# Nanobody recognition of a spore coat protein U domain

The target was the spore coat protein U domain-containing protein of Sinimarinibacterium sp. CAU 1509.

Target sequence: MACTVLSTSAFSATVTDNLVVNATVVNSCSVTGDTLNFGNVDALTGTTVDVTATISVTCTLGTTYNVQLDQGTYGASVTTRKMQKAASTELLSYHLYTSVLNTTEWGVTNGVDTVAGTGLGIAATPHLVYGSIPAGQEVPAGSYSDTVTITVAY

Starting nanobody, numbered sequentially along the chain: QVQLVESGGGLVQPGGSLRLSCAASGFTIGTYVMGWYRQAPGKQRELVARFLSGLEPYYADSVKGRFTISGDNAKNTVYLQMNSLKPEDTAVYYCNAREVPLRPGVPAEHYWGQGTQVTVSS

Backbone model:
């Protein structure tokens, strides 16, 4: 007497289609500057004064960028930056360099005199500004200042 | 007490070579920007070369390919190798050391040697 075992396969009928879901994540950057303070300067008989300040850049992850510094308010070019004496027209020469060797004036031309970086997402990237006031300047005593615009090009 | 003492200057014919030395004391040269400057009579002091350990040195255009700055941390000494010397290289050569500015608003200290004479003449 043969016993037949029937295998049953359970099917469920299904139909499928797709919901396409889209978003575009845009590149985004922000920048925080610092105050670069040279302190008290003996412009005539002192030595060159070198100090630093920090520019902090935050860009979306993987966004490449360049940090540009303009010539400031009183300079004629990025290599001839000036600070102006308060309530006066007197000018004091200063420089902003991209590296500790004080050889490349920080400017506005990507690939030449700017500082490049790549965004880390939430983590800020610090970039040092190397400020320098040359010795031997014949200028009157007083408070000198300038404003330099930071641009992050991405 | 920081001191920089230059040596190795002298009289040399055009096309000749000299090696200047700058022996440093009171600091470690590997942590300072070291430089050579020169001043000819009646001229302004000019930068010749700058060096910080781990970075490519800087050279003035007038000396590129002829001069080499280097350091020996064991001897705490910086060198300027001067090859293919020309009469226009005649000057007093000064060693300089500059701190890297570590804090905002704190000026870097600068130190100078007394200089060594280099004369290039036939």
């Amino acid at each position: 007497m043969a016993c037949t075992v029937l295998s049953t396969s359970a099917f469920s009928a299904t139909v499928t289609d797709n919901l396409v879901v889209n978003a575009t994540v845009v590149n985004s950057c922000s920048v925080t500057g610092d105050t670069l303070n040279f302190g008290n300067v003996d412009a005539l008989t002192g030595t060159t004064v070198d100090v630093t300040a920090t520019i902090s850049v935050t860009c979306t992850l993987g966004t490449t960028y360049n940090v540009q510094l303009d010539q400031g308010t009183y300079g004629a070019s990025v290599t001839t930056r000036k600070m102006q004496k308060a309530a006066s027209t007197e000018l004091l020469s200063y420089h902003l360099y991209t590296s500790v060797l004080n050889t490349t004036e920080w400017g506005v031309t990507n690939g030449v005199d700017t500082v490049a970086g790549t965004g880390l997402g939430i983590a800020a990237t610090p970039h040092l500004v190397y400020g320098s006031i040359p010795a031997g300047q014949e200028v009157p005593a007083g408070s000198y200042s300038d404003t330099v615009t930071i641009t992050v090009a991405y | 007490q920081v001191q920089l003492v230059e040596s190795g200057g002298g009289l040399v014919q055009p096309g000749g070579s000299l090696r200047l030395s700058c022996a440093a004391s009171g600091f470690t040269i590997g942590t300072y920007v070291m430089g050579w400057y020169r001043q000819a009579p009646g001229k302004q002091r000019e930068l010749v070369a700058r060096f910080l350990s781990g970075l490519e040195p800087y050279y003035a255009d007038s000396v590129k390919g002829r001069f080499t700055i280097s350091g020996d941390n064991a001897k705490n000494t910086v060198y300027l190798q001067m090859n293919s010397l020309k009469p226009e290289d005649t000057a007093v050569y000064y060693c300089n050391a500059r701190e890297v500015p570590l804090r905002p608003g704190v000026p870097a200290e600068h130190y100078w040697g007394q200089g060594t004479q280099v004369t290039v003449s036939s």

Nothing here was measured: all structures and all effects on binding are computed predictions.

## CDR3 and CDR2 along the target's strands and loops

The first mutant, p.Arg98Gly + p.Pro101Arg, was predicted to bind less well than the starting design, which remained the incumbent. The binder's Arg98, in CDR3, had formed a salt bridge with target Asp50 and a hydrogen bond to the backbone of target Val100, while its Pro101 rested on target Thr52. The mutant could not be placed reliably on the target. Glycine can supply neither of the arginine's polar interactions, a plausible cause of the decline.

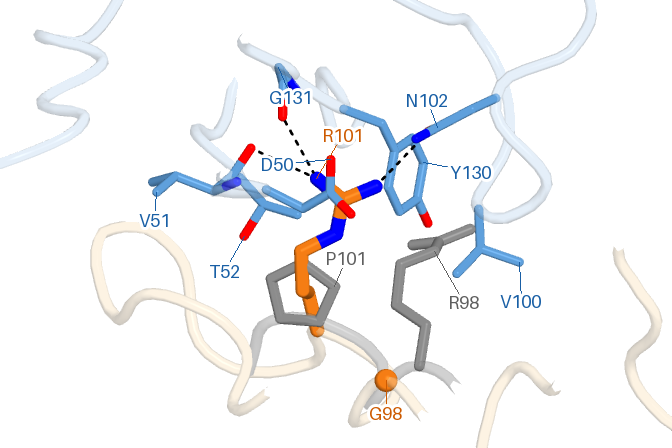
The sites of p.Arg98Gly + p.Pro101Arg near target Asp50, Thr52 and Val100, with old side chains gray, new ones orange and target residues blue. In every panel, a dashed line is a polar contact in that particular model; the text follows the consensus of the predictions, so the two can differ.

With p.Tyr58His + p.Gly105Asn, the modelled complex was far tighter, and this mutant became the incumbent. In CDR2, His58 lay against target Thr103 as tyrosine had. In CDR3, Gly105 had only grazed the target, whereas Asn105 hydrogen-bonded to the backbone of target Thr35 and Asn37, nestled against Leu36 and Asn37, and paired its own backbone with that of Thr52. An amide can both donate and accept hydrogen bonds, which suits exposed main chain. Asn105 was therefore the likelier source of the gain, although neither edit was tested alone.

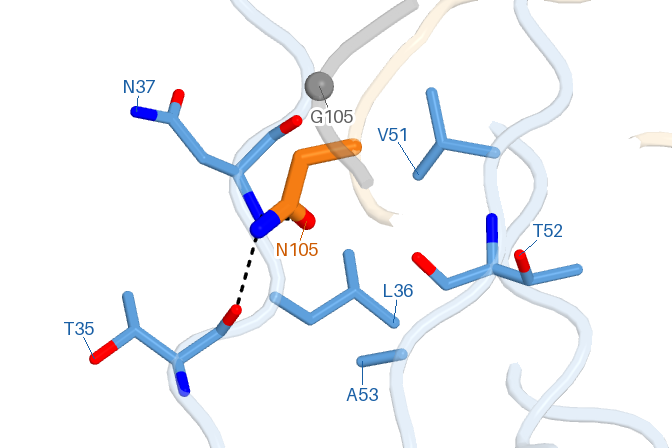
The p.Gly105Asn edit beside target Thr35, Leu36, Asn37 and Thr52.

The binder carrying p.Arg98Gly + p.Pro101Ile was predicted to fall far short of the incumbent. No dependable binding geometry emerged to replace the contacts of Arg98 with target Asp50 and Val100, or of Pro101 with Thr52. Two different substitutions at 101 had now fared poorly alongside Gly98, which cast suspicion on the loss of the arginine.

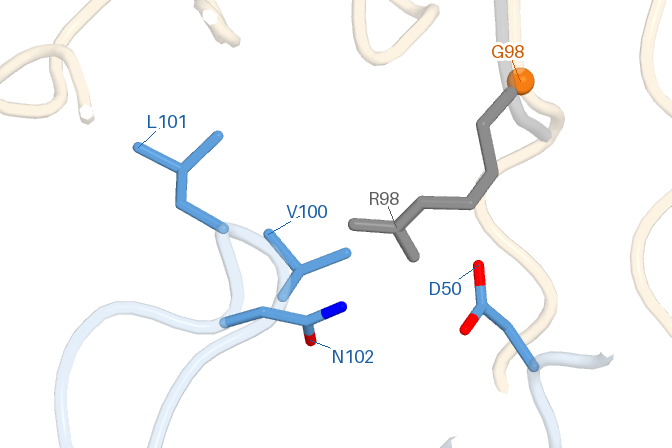
The p.Arg98Gly edit near target Asp50 and Val100.

The pair p.Val33Ile + p.Arg103Phe gave a far worse binder in the calculations. In CDR1, Val33 had touched target Leu101, and the larger isoleucine reached target Val100 as well. Phe103 in CDR3 only skimmed target Thr52, like the arginine before it, and the binder's Ala108 lost its packing against Asp50. These small shifts did not explain so large a decline.

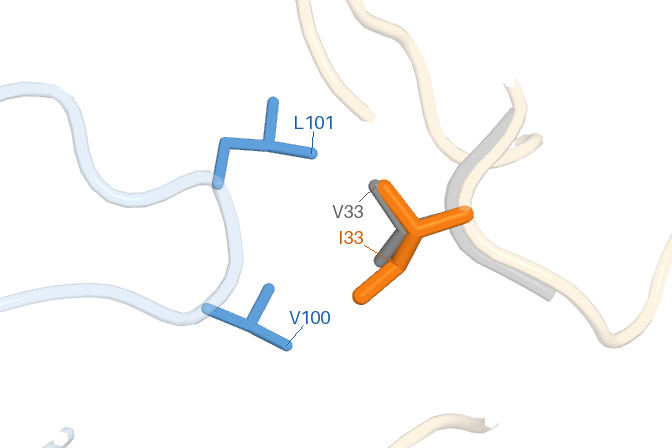
The p.Val33Ile edit beside target Val100 and Leu101.

## The target loops around Leu101 and Asn37

For p.Arg50Asn + p.Asn105Ser, predicted binding deteriorated relative to the incumbent. Asn50, in the binder's CDR2, preserved the arginine's contact with target Leu101 and its hydrogen bond to that residue's backbone. Ser105 kept the bonds to target Asn37 and Thr52 but no longer reached Thr35 or Leu36, suggesting that serine was too short to span this loop. Elsewhere, the binder's Leu55 came away from target Leu101, and some CDR3 packing was also lost.

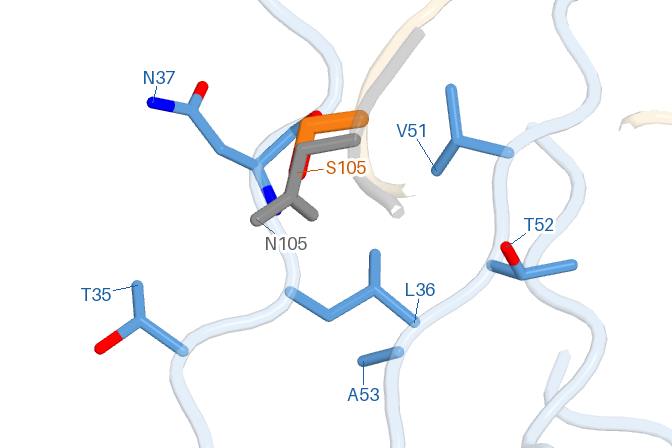
The p.Asn105Ser edit with target Thr35, Leu36, Asn37 and Thr52.

The complex bearing p.Arg50Phe + p.Pro107Ser was likely far looser than that of the incumbent, and its arrangement remained uncertain. Phenylalanine has no side-chain donor to take over the hydrogen bond from Arg50 to the backbone of target Leu101. Serine, small and polar, is a poor substitute for the ring of Pro107, which had covered target Val49 and Val51. Either loss could have been responsible.

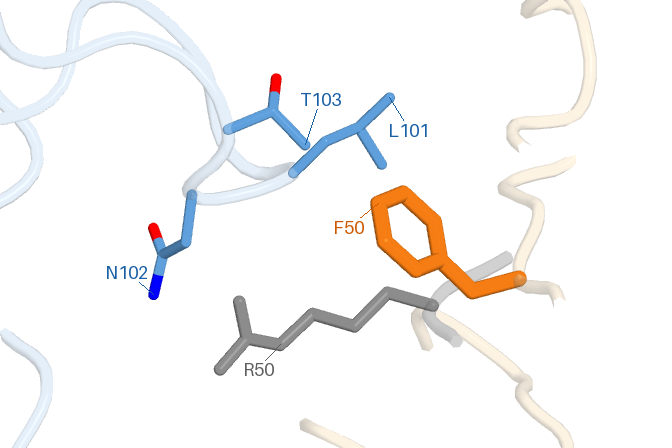
The p.Arg50Phe edit near target Leu101, Asn102 and Thr103.

The mutant p.Phe51Tyr + p.Pro101Gly roughly matched the incumbent in predicted binding and was not carried forward. The binder's residue 51, in CDR2, merely brushed target Leu101 with either ring. Gly101 exchanged the proline's packing on target Thr52 for a backbone hydrogen bond to it, and framework Trp112 gained contact with target Thr47. Proline thus appeared dispensable at 101, further implicating Gly98 in the earlier declines.

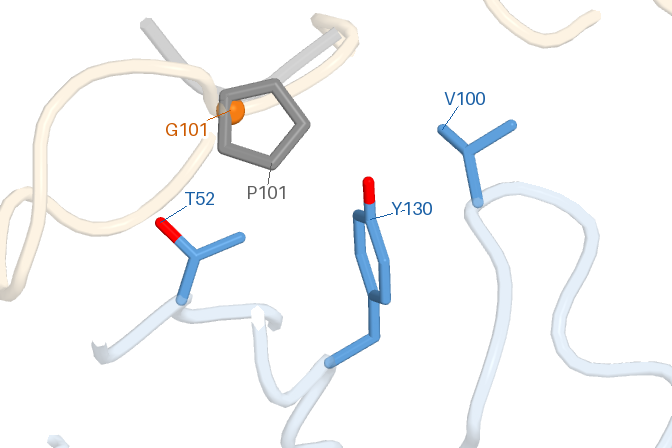
The p.Pro101Gly edit near target Thr52, Val100 and Tyr130.

The edits p.Leu52Phe + p.Arg103Tyr made a worse binder, as modelled. In CDR2, Phe52 settled against target Val100, which leucine had hardly reached, while Tyr103 stayed at the margin of target Thr52. The binder's Val33 shifted from target Leu101 to Val100, His110 left Thr47, and Arg50 gained a bond to the backbone of Asn102. The added bulk may have rearranged the fit without improving it. Both mutants with an aromatic residue in place of Arg103 had now lost ground, for no evident reason at that site.

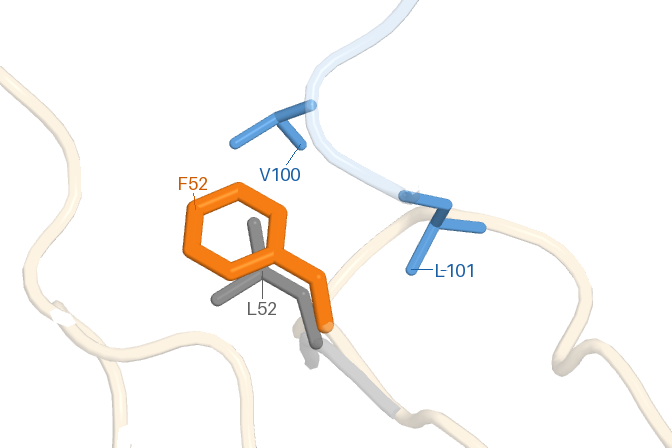
The p.Leu52Phe edit beside target Val100 and Leu101.

## The strand from Val49 to Thr54 and the neighbouring loops

With p.Pro104Asp + p.Pro107Trp, computed binding weakened against the incumbent. Pro104 had scarcely met target Thr52 and Thr54, whereas Asp104 lay against Thr52 and Ala53 and hydrogen-bonded to Thr54, but also brought its negative charge close to target Asp34. Trp107 retained the proline's contacts with target Val49 and Val51 and extended to Phe38, Asn40 and Val41. Meanwhile, the binder's His110 lost its contact with Thr47 and its bond to the Thr48 backbone. Charge repulsion, displacement by the bulky indole, or both may have outweighed the new contacts.

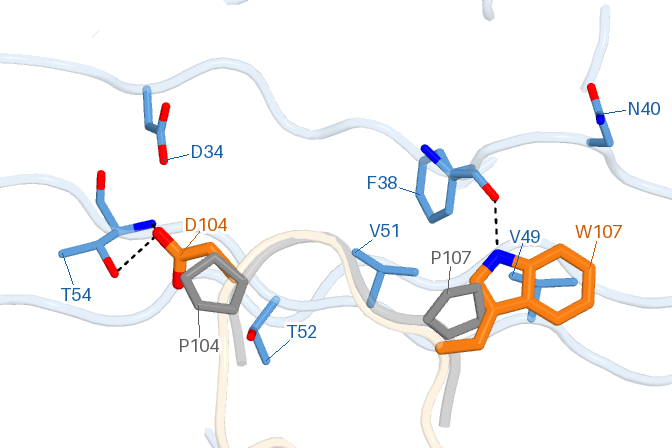
The p.Pro104Asp + p.Pro107Trp edits among target Asp34, Phe38, Val49, Val51, Thr52 and Thr54.

The complex with p.Arg50Gly + p.Leu55Val was expected to be far looser than the incumbent's. Val55, in CDR2, still touched target Leu101 as leucine had, but Gly50 gave up the hydrogen bond and nearly all contact with that residue. His110 again slipped from target Thr47 and the Thr48 backbone. Taken with the asparagine and phenylalanine mutants, this suggested that binder position 50 benefited from both reach and a hydrogen-bond donor.

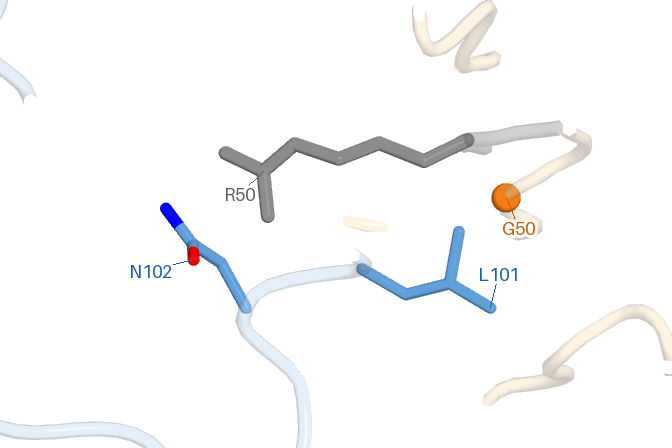
The p.Arg50Gly edit near target Leu101 and Asn102.

The binder bearing p.Arg98Pro + p.Pro104Val underperformed the incumbent by a wide predicted margin, with no trustworthy position on the target. Proline removed the group that had engaged target Asp50 and the Val100 backbone, and may also have constrained the base of CDR3. The effect of valine at 104, where proline had only grazed Thr52 and Thr54, could not be separated from this.

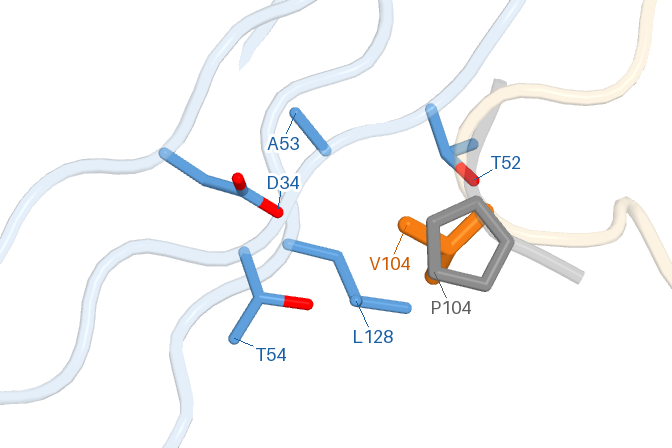
The p.Pro104Val edit near target Asp34, Thr52, Ala53 and Thr54.

The combination p.Val100Lys + p.Pro107Thr yielded a far worse binder in the model, again without a well-defined complex. The binder's Val100 had leaned on the target's own Val100, and Pro107 on target Val49 and Val51. Placing a charge and a hydroxyl at these nonpolar contacts probably carried a cost for shedding water, and replacing proline may also have loosened the loop.

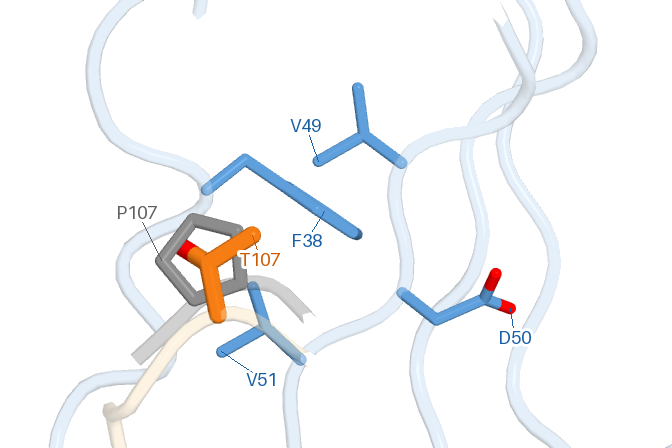
The p.Pro107Thr edit beside target Phe38, Val49, Asp50 and Val51.

## The CDR1 and CDR2 periphery

For p.Thr31Asp + p.Ser53Glu, predicted binding improved, and the mutant became the incumbent. Neither binder position, 31 in CDR1 or 53 in CDR2, made a persistent contact with the target before or after the edits. The contacts therefore offered no explanation, and an effect of the added negative charge or of loop shape was only conjecture.

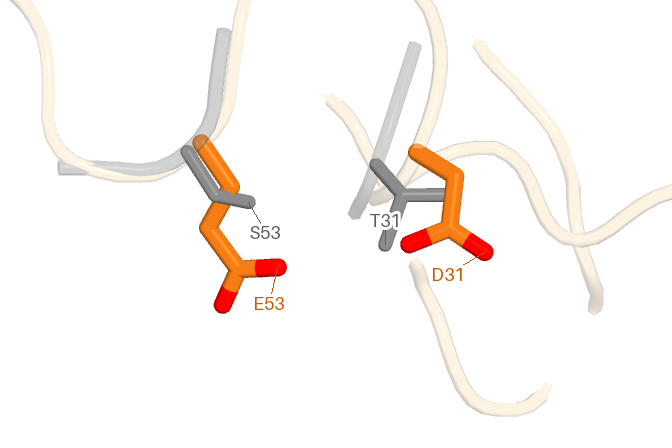
The p.Thr31Asp + p.Ser53Glu edits, with no target residue near enough to be drawn.

## The CDR3 tip at Thr52 and Ala53

The complex formed with p.Pro101Lys + p.Pro104Leu was likely tighter than the incumbent's, and both edits were carried forward. Lys101 gave up the proline's contact with target Thr52 and found no lasting partner. Leu104, however, sat against Thr52 and Ala53, which Pro104 had only skimmed, and the binder's unchanged Leu102 moved onto target Thr52 and Leu128. Removing the prolines may have let the loop lay both leucines on this surface, without bringing a like charge toward target Asp34.

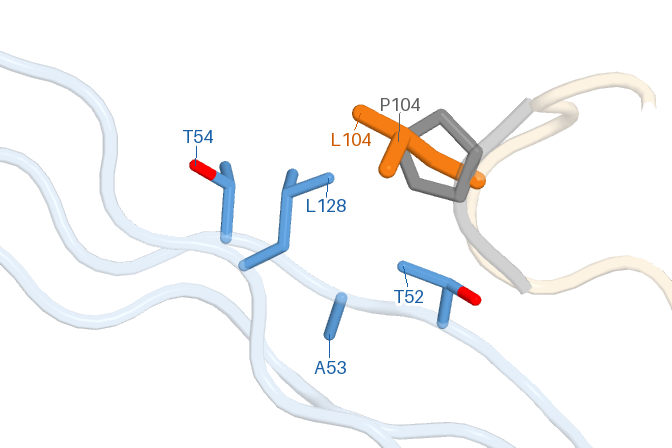
The p.Pro104Leu edit with target Thr52, Ala53, Thr54 and Leu128.

The mutant carrying p.His58Tyr + p.Leu104Gly was predicted to bind far less well than the incumbent, and no convincing complex was obtained. Glycine removed the side chain that had covered target Thr52 and Ala53 and probably made CDR3 more flexible. Tyrosine at 58 had contacted target Thr103 in the starting design, just as histidine did, so Gly104 was the more obvious suspect, though the reversion may have contributed.

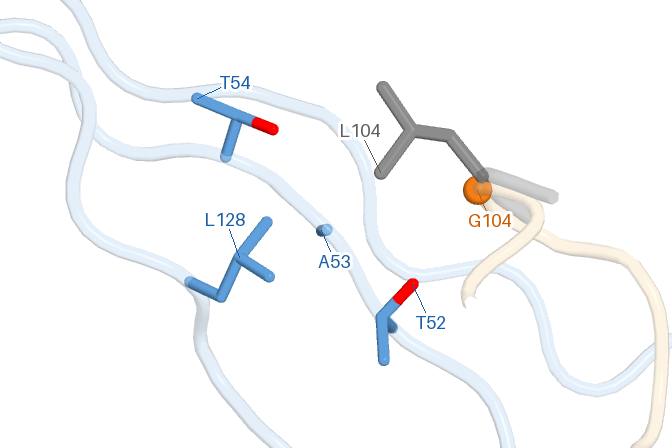
The p.Leu104Gly edit near target Thr52, Ala53, Thr54 and Leu128.

## The interface as a whole

The best design carried p.Thr31Asp + p.Ser53Glu + p.Tyr58His + p.Pro101Lys + p.Pro104Leu + p.Gly105Asn. It was predicted to bind far better than the starting nanobody, and its interface was modelled with moderate confidence.

Final sequence: QVQLVESGGGLVQPGGSLRLSCAASGFTIGDYVMGWYRQAPGKQRELVARFLEGLEPHYADSVKGRFTISGDNAKNTVYLQMNSLKPEDTAVYYCNAREVKLRLNVPAEHYWGQGTQVTVSS

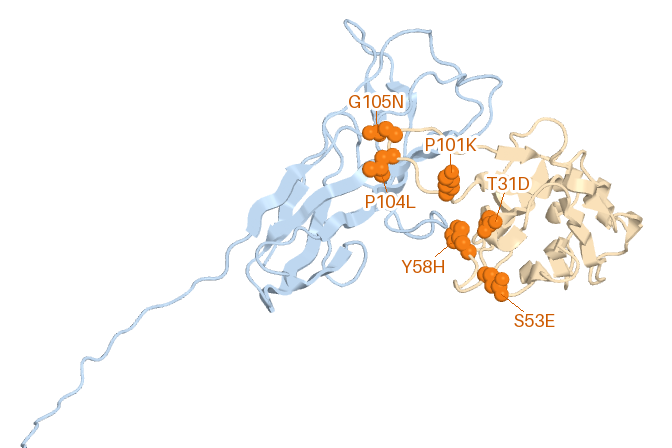
The whole final complex, with the target pale blue, the binder pale orange and the side chains that differ from the start as orange spheres.

The predictions favored a CDR3 lying along the target strand from Val49 to Ala53, secured by backbone hydrogen bonds from binder Ala108 to Asp50 and from Asn105 to Thr52. They favored arginine at binder position 98 to pair with target Asp50, and an amide at 105 to reach the backbone of Thr35 and Asn37. Nonpolar side chains filled in around these anchors, with Leu102 and Leu104 over target Thr52, Ala53 and Leu128, and the compact Pro107 over Val49 and Val51. The binder's His110 and Trp112 held the edge at target Thr47 and Thr48.

At the other target loop, the models favored a long hydrogen-bond donor at binder position 50, joined by Val33 and Leu55 around target Leu101, with His58 against Thr103. Position 101 of the binder accepted quite different residues, and acidic residues at 31 and 53 accompanied a predicted gain without touching the target.

Because the edits came in pairs, the individual warnings remained inferences. The predictions argued against replacing Arg98 or Arg50, shortening Asn105, putting glycine at 104 or an acid there near target Asp34, and placing polar residues at binder positions 100 and 107. Extra bulk at 33, 52 or 107 and aromatic rings at 103 also appeared only in mutants predicted to bind less well, even when those mutants made new contacts.